An antibody approaching this site on small nuclear ribonucleoprotein F faces a mixed chemical problem. The surface consists mostly of β-strands, where greasy side chains lie among charged and polar groups. A binder must cover the former while replacing the hydrogen bonds that the latter would otherwise make with water. All structures and binding effects described here were computed, and none was measured in a laboratory.

Target sequence: MSAGMPINPKPFLNGLTGKPVLVKLKWGQEYKGFLVSVDGYMNMQLANTEEVIEGSVTGNLGEVLIRCNNVLYIKGMEDDDEEGEMRD

Starting antibody Fv: VH: QVQLVQSGAEVKKPGASVKVSCKASGYNFDKSSISWVRQAPGQGIEWMGWIIASAGITNYAQKVQGRVTMTTDRSTSTAYMDLRSLRSDDTAVYYCARQPFIEIGGDNNDIGMDVWGQGTTVTVSS VL: DVVMTQSPLSLPVTLGQPASISCRSSQSLYTLNIGNFLNWFQQRPGQSPRRLIYKASNRDSGVPDRFSGSGSGTDFTLKISRVEAEDVGFYYCMQSLHYPYTFGGGTKVEIK

Predicted starting complex, target first:
Amino acid sequence: MSAGMPINPKPFLNGLTGKPVLVKLKWGQEYKGFLVSVDGYMNMQLANTEEVIEGSVTGNLGEVLIRCNNVLYIKGMEDDDEEGEMRD
Amino acid sequence: QVQLVQSGAEVKKPGASVKVSCKASGYNFDKSSISWVRQAPGQGIEWMGWIIASAGITNYAQKVQGRVTMTTDRSTSTAYMDLRSLRSDDTAVYYCARQPFIEIGGDNNDIGMDVWGQGTTVTVSS
Amino acid sequence: DVVMTQSPLSLPVTLGQPASISCRSSQSLYTLNIGNFLNWFQQRPGQSPRRLIYKASNRDSGVPDRFSGSGSGTDFTLKISRVEAEDVGFYYCMQSLHYPYTFGGGTKVEIK
Repeated sequence: MSAGMPINPKPFLNGLTGKPVLVKLKWGQEYKGFLVSVDGYMNMQLANTEEVIEGSVTGNLGEVLIRCNNVLYIKGMEDDDEEGEMRD
Repeated sequence: QVQLVQSGAEVKKPGASVKVSCKASGYNFDKSSISWVRQAPGQGIEWMGWIIASAGITNYAQKVQGRVTMTTDRSTSTAYMDLRSLRSDDTAVYYCARQPFIEIGGDNNDIGMDVWGQGTTVTVSS
Repeated sequence: DVVMTQSPLSLPVTLGQPASISCRSSQSLYTLNIGNFLNWFQQRPGQSPRRLIYKASNRDSGVPDRFSGSGSGTDFTLKISRVEAEDVGFYYCMQSLHYPYTFGGGTKVEIK
């Protein structure tokens, strides 16, 4: 299922470009990174990308391309602080 | 064919700066990062950082942070590494290397520095 | 920083005999979706490095099949099944999972 919190078209993605984001894949993997660009096919380019598994950073992947059809959801990290986590 | 061609050898005095170029051809420059590494005479290889070709976003190794600036010119598919405040222990061969994007959920799983430039010798001596 | 420890540092080999180079990482290089972020490079005398192996065991295009890589996590091996004269030079492992990217100290392969 690709549509839990789906990627919205232009206005939502334009608002996230240039910001830290979290991308969750349909099978549960998470990637945190800087959203550099989104192309016309909704492929997302992330920079400084961290692979996160069960809350732990498991590696620094650098620059990655994420195809939209694998994405469960994407959200901003800078403006959405709902977890109430402690800041560092 | 994929190729990285670097600028020629440089001789510098301590305190000067050097700017090395790395011209890419045979692939989509915007779909990769360029890493810079160096190898001092008779020694191993040290990673200096990378730059994302399309966005100019950089990640510098802490050892050279503050003295290095990496840039790109996308219209000429050229990467640059500018190292300032040179010291004699900056004497080395400097290499650029291509680092392709990792495609999550796709077929491209290349992870390293797959294509290297020919090297640029920088000598820093008084 | 992730420490990459290579052994041996010097490897004199009789022509036509096998060679084996070990690389140990101070942290795991394995990721679930991609695999091992471990690369092997060859640097012939007077030349720039050339990648031989990526993801621990994938041979690059144009690399002879006498070269093979194995291992996972923290322990990796590069093997040359039958050393040829053109294999003289330095061999380096490199991790590209944890910043800063780091190289092993190198292994000098030479014909004795």

Residues are numbered sequentially along each chain. In the starting model, the heavy-chain CDR-H3 loop made backbone hydrogen bonds with target E63 and L65. CDR-H2 lay against target F34, Q45 and A47, while the light chain met target Y31, E51 and G59 to L61. Each mutant was built on, and compared with, the best design so far, called the incumbent.

## Mutant 1: moving a tryptophan

Heavy-chain W50S/I102W gave a large predicted loss. In the incumbent, W50 in CDR-H2 grazed target N48 and G62, while I102 in CDR-H3 rested on target L61 and bonded to the target backbone. The mutant could not be placed reliably on the target, so its contacts offered no explanation.

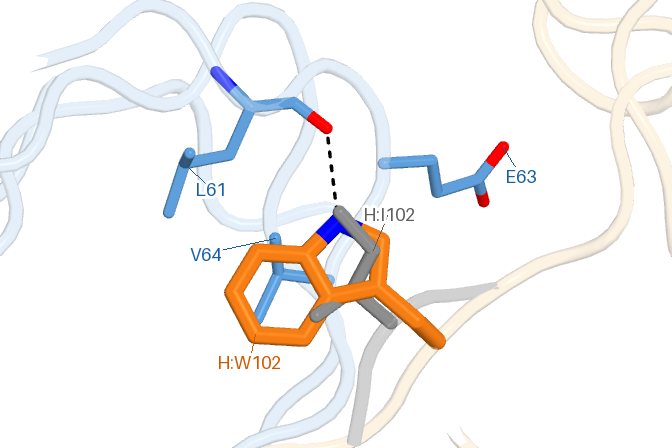
Heavy-chain I102W near target L61, E63 and V64, with the old side chain in gray, the new one in orange and target residues in blue. The close-ups each come from a single predicted structure, whose polar contacts are dashed; a bond that most other predictions lack is treated as absent in the text.

## Mutant 2: histidine and lysine

Heavy-chain W50H with light-chain T31K was predicted to be tolerated, with no real change. The histidine lost the tryptophan's faint contacts. In CDR-L1, threonine had only brushed target E51 and T58, whereas lysine hydrogen-bonded to the T58 backbone. That bond brought no net benefit.

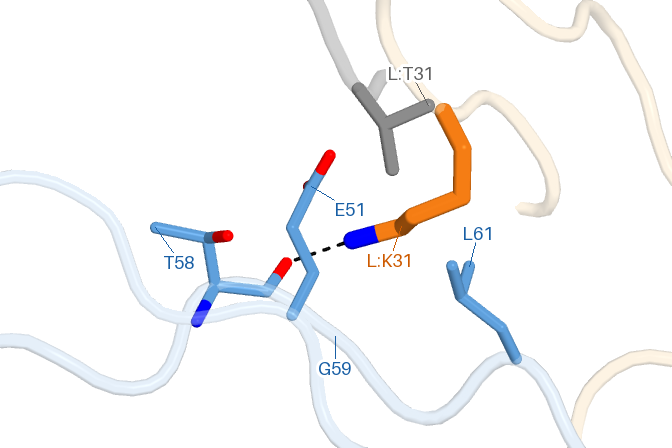
Light-chain T31K near target E51, T58, G59 and L61.

## Mutant 3: light-chain aromatics

Light-chain F37W/Y99A was predicted to be severely damaging. F37 in CDR-L1 had leaned on target L61, and Y99 in CDR-L3 on target N60. The new binding arrangement was too uncertain to read. Crowding by tryptophan or a gap left by alanine could each have been responsible.

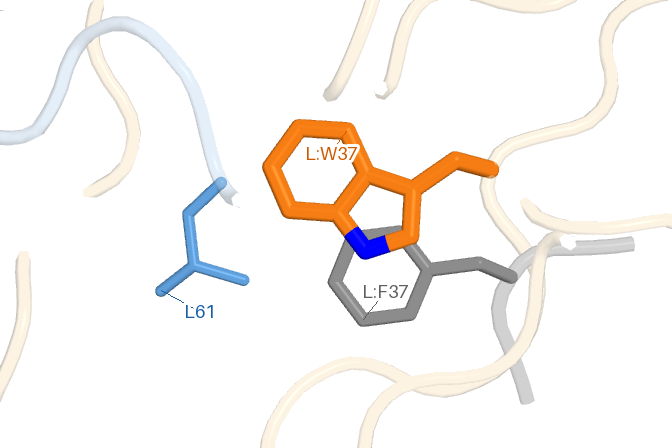
Light-chain F37W beside target L61.

## Mutant 4: threonine to serine

Light-chain T31S produced a predicted gain and became the incumbent. Serine turned a glancing contact with target E51 into a hydrogen bond, perhaps because a hydroxyl without a neighboring methyl could approach the carboxylate more freely. Elsewhere, heavy-chain E103 settled against target L65, and light-chain Y99 gained a backbone hydrogen bond to target N60.

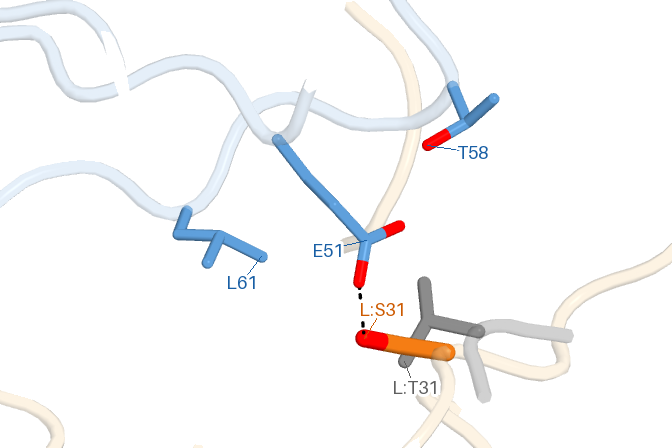
Light-chain T31S near target E51, T58 and L61.

## Mutant 5: glycine in CDR-H1

Heavy-chain S33G was predicted to bind more weakly. Both residues only skimmed target E63, and light-chain Y101 even gained a hydrogen bond to the target N60 backbone. The contacts did not explain the loss, although glycine may have loosened the loop.

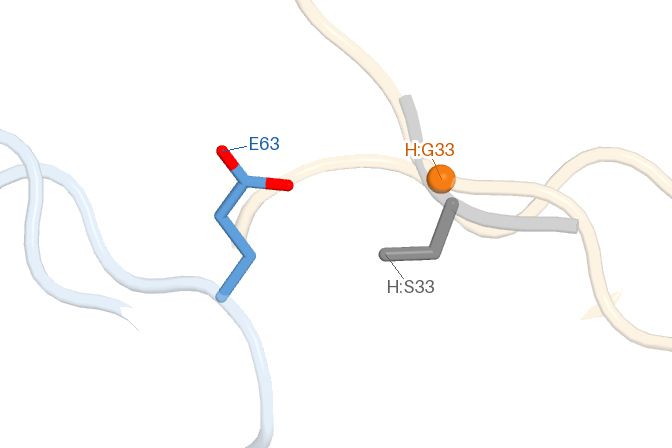
Heavy-chain S33G beside target E63.

## Mutant 6: proline and serine

The predicted effect of heavy-chain I104P with light-chain N33S was neutral. Proline kept isoleucine's contacts with target Y31, V64 and I66 but, having no backbone NH, lost the hydrogen bond to target L65. In CDR-L1, serine bonded to target Y31 and E51, whereas the incumbent's asparagine just grazed target Q29. Gains and losses may have canceled.

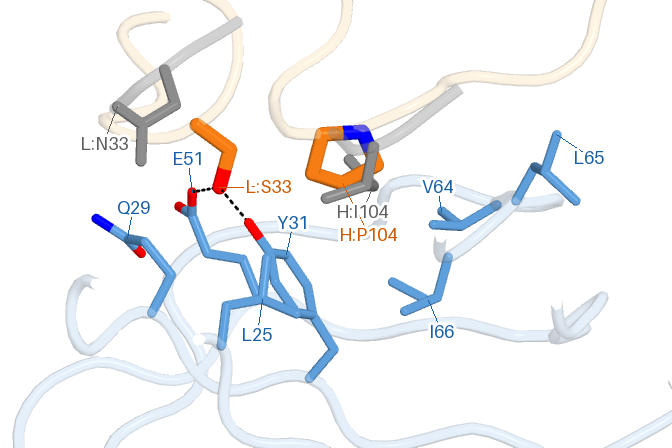
Heavy-chain I104P and light-chain N33S near target Q29, Y31, E51, V64, L65 and I66.

## Mutant 7: two valines

Heavy-chain I104V with light-chain N33V was computed to be unfavorable. The heavy-chain valine kept the backbone bond but, one carbon shorter than isoleucine, no longer reached target Y31. The light-chain valine rested on target Q29 and had no side-chain group for hydrogen bonding. Poorer coverage of target Y31 was one plausible cause.

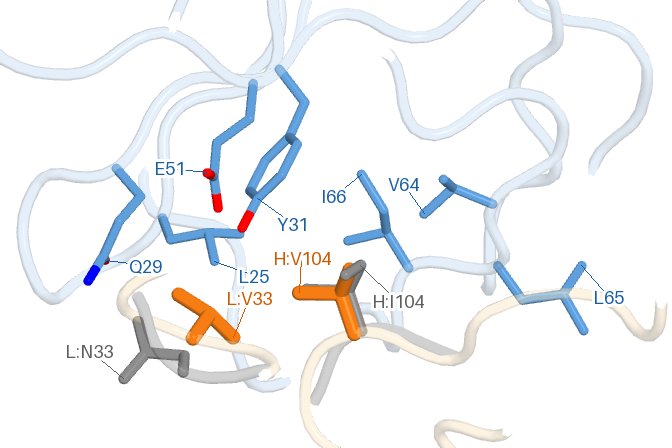
Heavy-chain I104V and light-chain N33V near target Q29, Y31, V64, L65 and I66.

## Mutant 8: a hydroxyl in CDR-H2

Heavy-chain A55S brought a predicted loss. Alanine's methyl had sat against target V36, and serine retained only marginal contact. A hydroxyl is costly to strip of water, and a valine side chain offers no hydrogen bond in return, which probably explained the result.

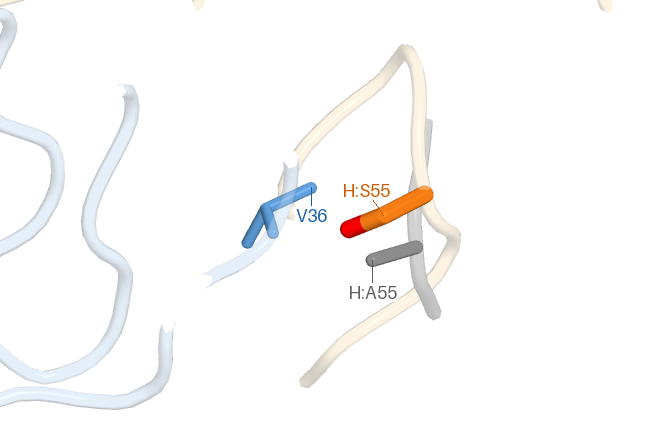
Heavy-chain A55S beside target V36.

## Mutant 9: larger rings in CDR-H3

Heavy-chain F101W/I102Y was predicted to bind much more weakly. Tryptophan added target Q45 to phenylalanine's contacts with target E63 and L65. Tyrosine, however, lost isoleucine's hold on target L61 and its backbone bond to target E63, keeping the bond to L65. The added bulk may have disturbed the fit against this strand.

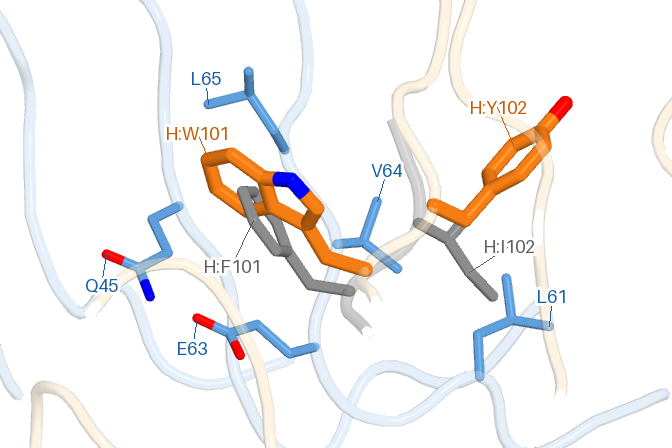
Heavy-chain F101W/I102Y near target Q45, L61, E63, V64 and L65.

## Mutant 10: serine in CDR-L3

Light-chain L97S left predicted binding essentially unchanged. Leucine had covered target G59 and made a backbone bond with target N60. Serine merely brushed N60, and light-chain Y99 also lost its bond to that residue. The contacts did not reveal why these losses cost so little.

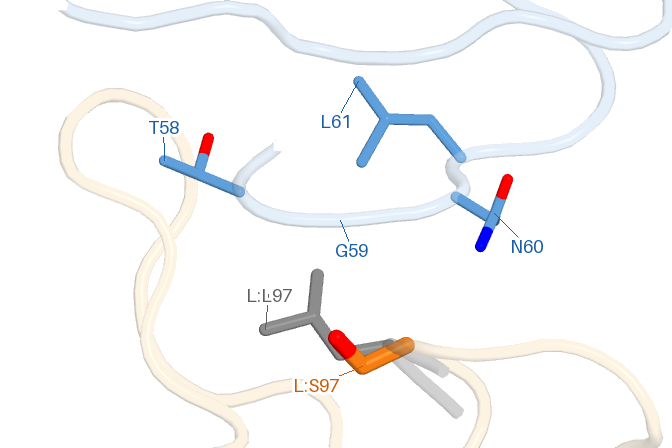
Light-chain L97S near target T58, G59, N60 and L61.

## Mutant 11: glutamate to tyrosine

Heavy-chain E103Y was predicted to be tolerated, without improvement. Tyrosine preserved the contact with target L65 but gave up the salt bridge to target R67. Salt bridges often contribute little overall, because both charges are already well solvated in water.

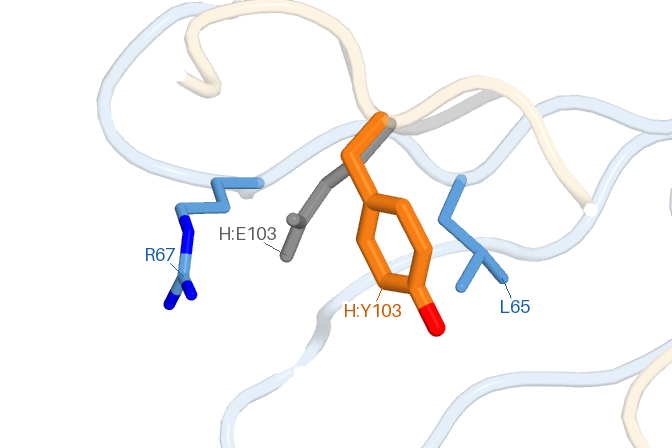
Heavy-chain E103Y near target L65 and R67.

## Mutant 12: methionine in CDR-L1

For light-chain L32M, the predicted effect was negligible. Leucine had skimmed target Q29 and E51, and the more flexible methionine lay more fully against Q29. Extra nonpolar contact with this polar residue apparently offered little.

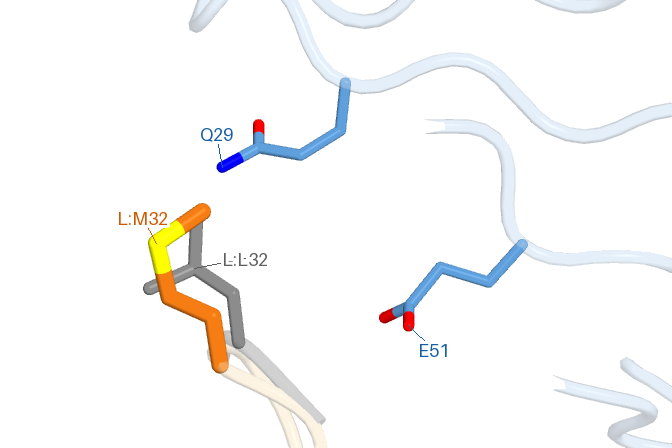
Light-chain L32M near target Q29 and E51.

## Mutant 13: arginine and leucine

Heavy-chain I57R/I104L was computed to be neutral. Leucine kept the contacts of I104 and also reached target L25. In CDR-H2, arginine gave up isoleucine's contact with target F34 and only grazed target A47 and N48, while heavy-chain W50 lost its contact with N48. Better packing in one loop may have offset poorer packing in the other.

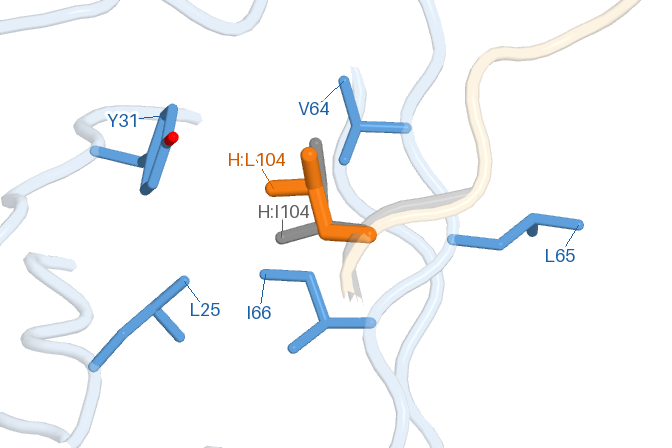
Heavy-chain I104L near target L25, Y31, V64, L65 and I66.

## Mutant 14: phenylalanine and methionine

Heavy-chain I104F with light-chain I34M caused a large predicted loss. Phenylalanine retained isoleucine's contacts and added a backbone hydrogen bond to target N70. In CDR-L1, methionine failed to maintain isoleucine's contact with target L61. Uncovering L61 was the visible defect, but strain from the ring could not be excluded.

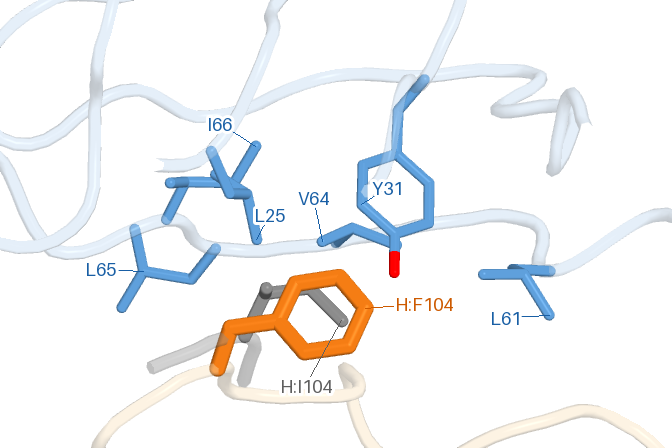
Heavy-chain I104F near target L25, Y31, L61, V64, L65 and I66.

## Mutant 15: aspartate and isoleucine

Heavy-chain S54D/F101I was predicted to bind more tightly, and both swaps entered the incumbent. Isoleucine kept phenylalanine's contacts with target E63 and L65 and added target V64. Serine had brushed target V36, Q45 and E63, while aspartate brushed only Q45. Isoleucine's branched shape, well suited to strands, was a plausible source of the gain, though neither swap was tested alone.

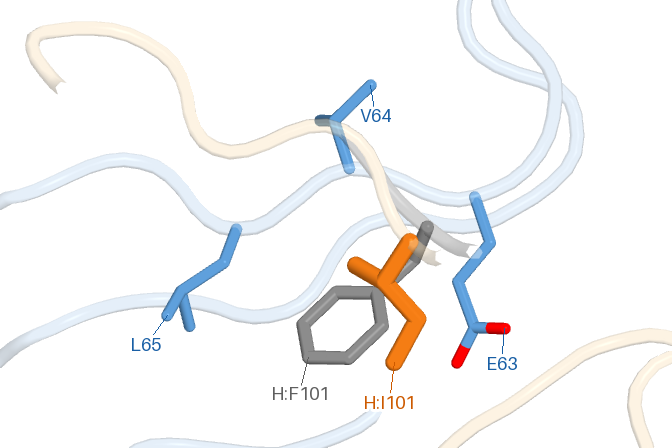
Heavy-chain F101I near target E63, V64 and L65.

## Mutant 16: asparagine and phenylalanine

Heavy-chain D110N with light-chain L97F was predicted to be advantageous, and the pair was carried forward. Phenylalanine kept leucine's contacts and spread onto target T58 and L61. Light-chain I34 also regained contact with L61, although light-chain Y99 lost its bond to target N60. Neither residue at heavy-chain 110 engaged the target consistently. Broader nonpolar coverage may have helped, but so might removing a negative charge from the binder of an acidic target.

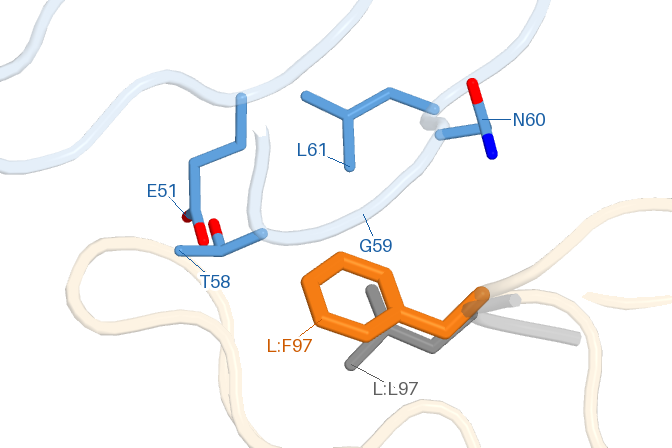
Light-chain L97F near target E51, T58, G59, N60 and L61.

## Mutant 17: aspartate and histidine

The predicted effect of heavy-chain I57D with light-chain F97H was strongly negative. Aspartate stayed against target A47 but lost target F34. Histidine hydrogen-bonded to the target T58 backbone, yet both it and light-chain I34 lost contact with target L61. Polar groups seemed poor replacements here, even though light-chain Y99 recovered its bond to target N60.

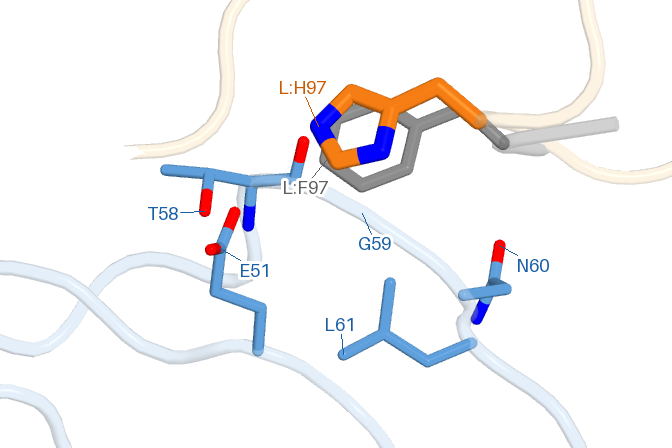
Light-chain F97H near target E51, T58, G59, N60 and L61.

## Mutant 18: proline and glycine

Heavy-chain I52P/D54G made no appreciable difference to predicted binding. Isoleucine had rested on target A47 and E63, whereas proline only skimmed E63. Glycine removed a negative charge that lay close to E63 in the incumbent. Relief of that repulsion, along with new contacts such as heavy-chain I101 against target Q45, may have balanced the lost packing.

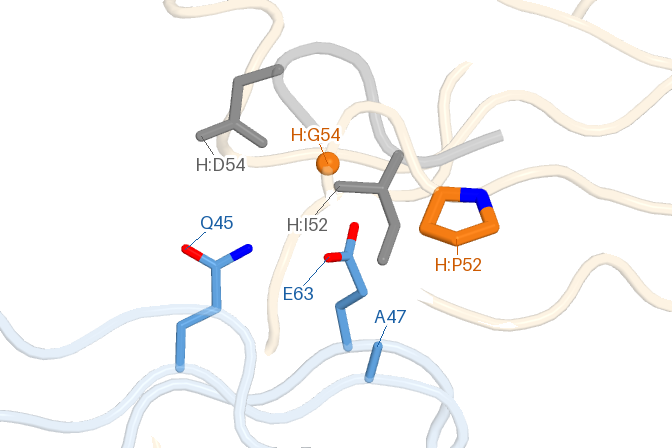
Heavy-chain I52P/D54G near target Q45, A47 and E63.

## The resulting antibody

Mutant 16 was the best overall, carrying heavy-chain S54D/F101I/D110N and light-chain T31S/L97F. It was predicted to bind much more tightly than the starting antibody, with moderate confidence in the modelled interface.

Final antibody Fv: VH: QVQLVQSGAEVKKPGASVKVSCKASGYNFDKSSISWVRQAPGQGIEWMGWIIADAGITNYAQKVQGRVTMTTDRSTSTAYMDLRSLRSDDTAVYYCARQPIIEIGGDNNNIGMDVWGQGTTVTVSS VL: DVVMTQSPLSLPVTLGQPASISCRSSQSLYSLNIGNFLNWFQQRPGQSPRRLIYKASNRDSGVPDRFSGSGSGTDFTLKISRVEAEDVGFYYCMQSFHYPYTFGGGTKVEIK

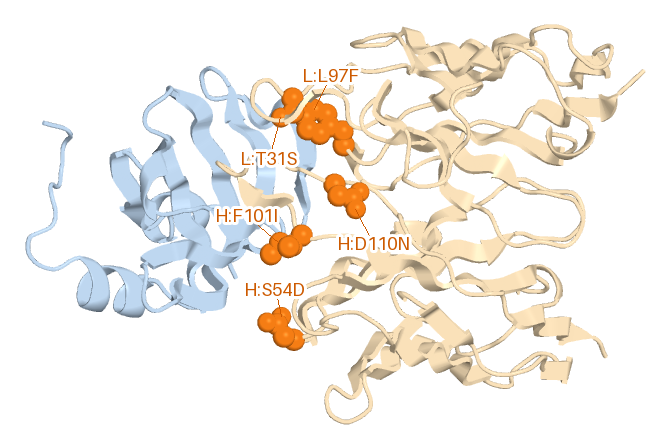
The final complex, with the target in pale blue, the binder in pale orange and side chains that differ from the start as orange spheres.

## What this target wants

The predictions favor a CDR-H3 that bonds to the backbone of target E63 and L65 and covers the nearby hydrophobic surface with aliphatic side chains. Isoleucine suited heavy-chain 101, 102 and 104, with leucine a plausible alternative at 104. They also favor surrounding target L61 with nonpolar groups, supplied by heavy-chain I102 and light-chain I34, F37 and F97.

The clearest evidence came from single swaps. These favored serine at light-chain 31, facing target E51, alanine over serine at heavy-chain 55, facing target V36, and serine over glycine at heavy-chain 33. Light-chain 32 and heavy-chain 103 were more permissive.

The predictions argue against large aromatics at heavy-chain 102, aspartate at heavy-chain 57 and swaps that strip cover from target L61, although these warnings rest on paired swaps. Added hydrogen bonds were no guarantee of a predicted gain, especially when nonpolar contact was lost along the way.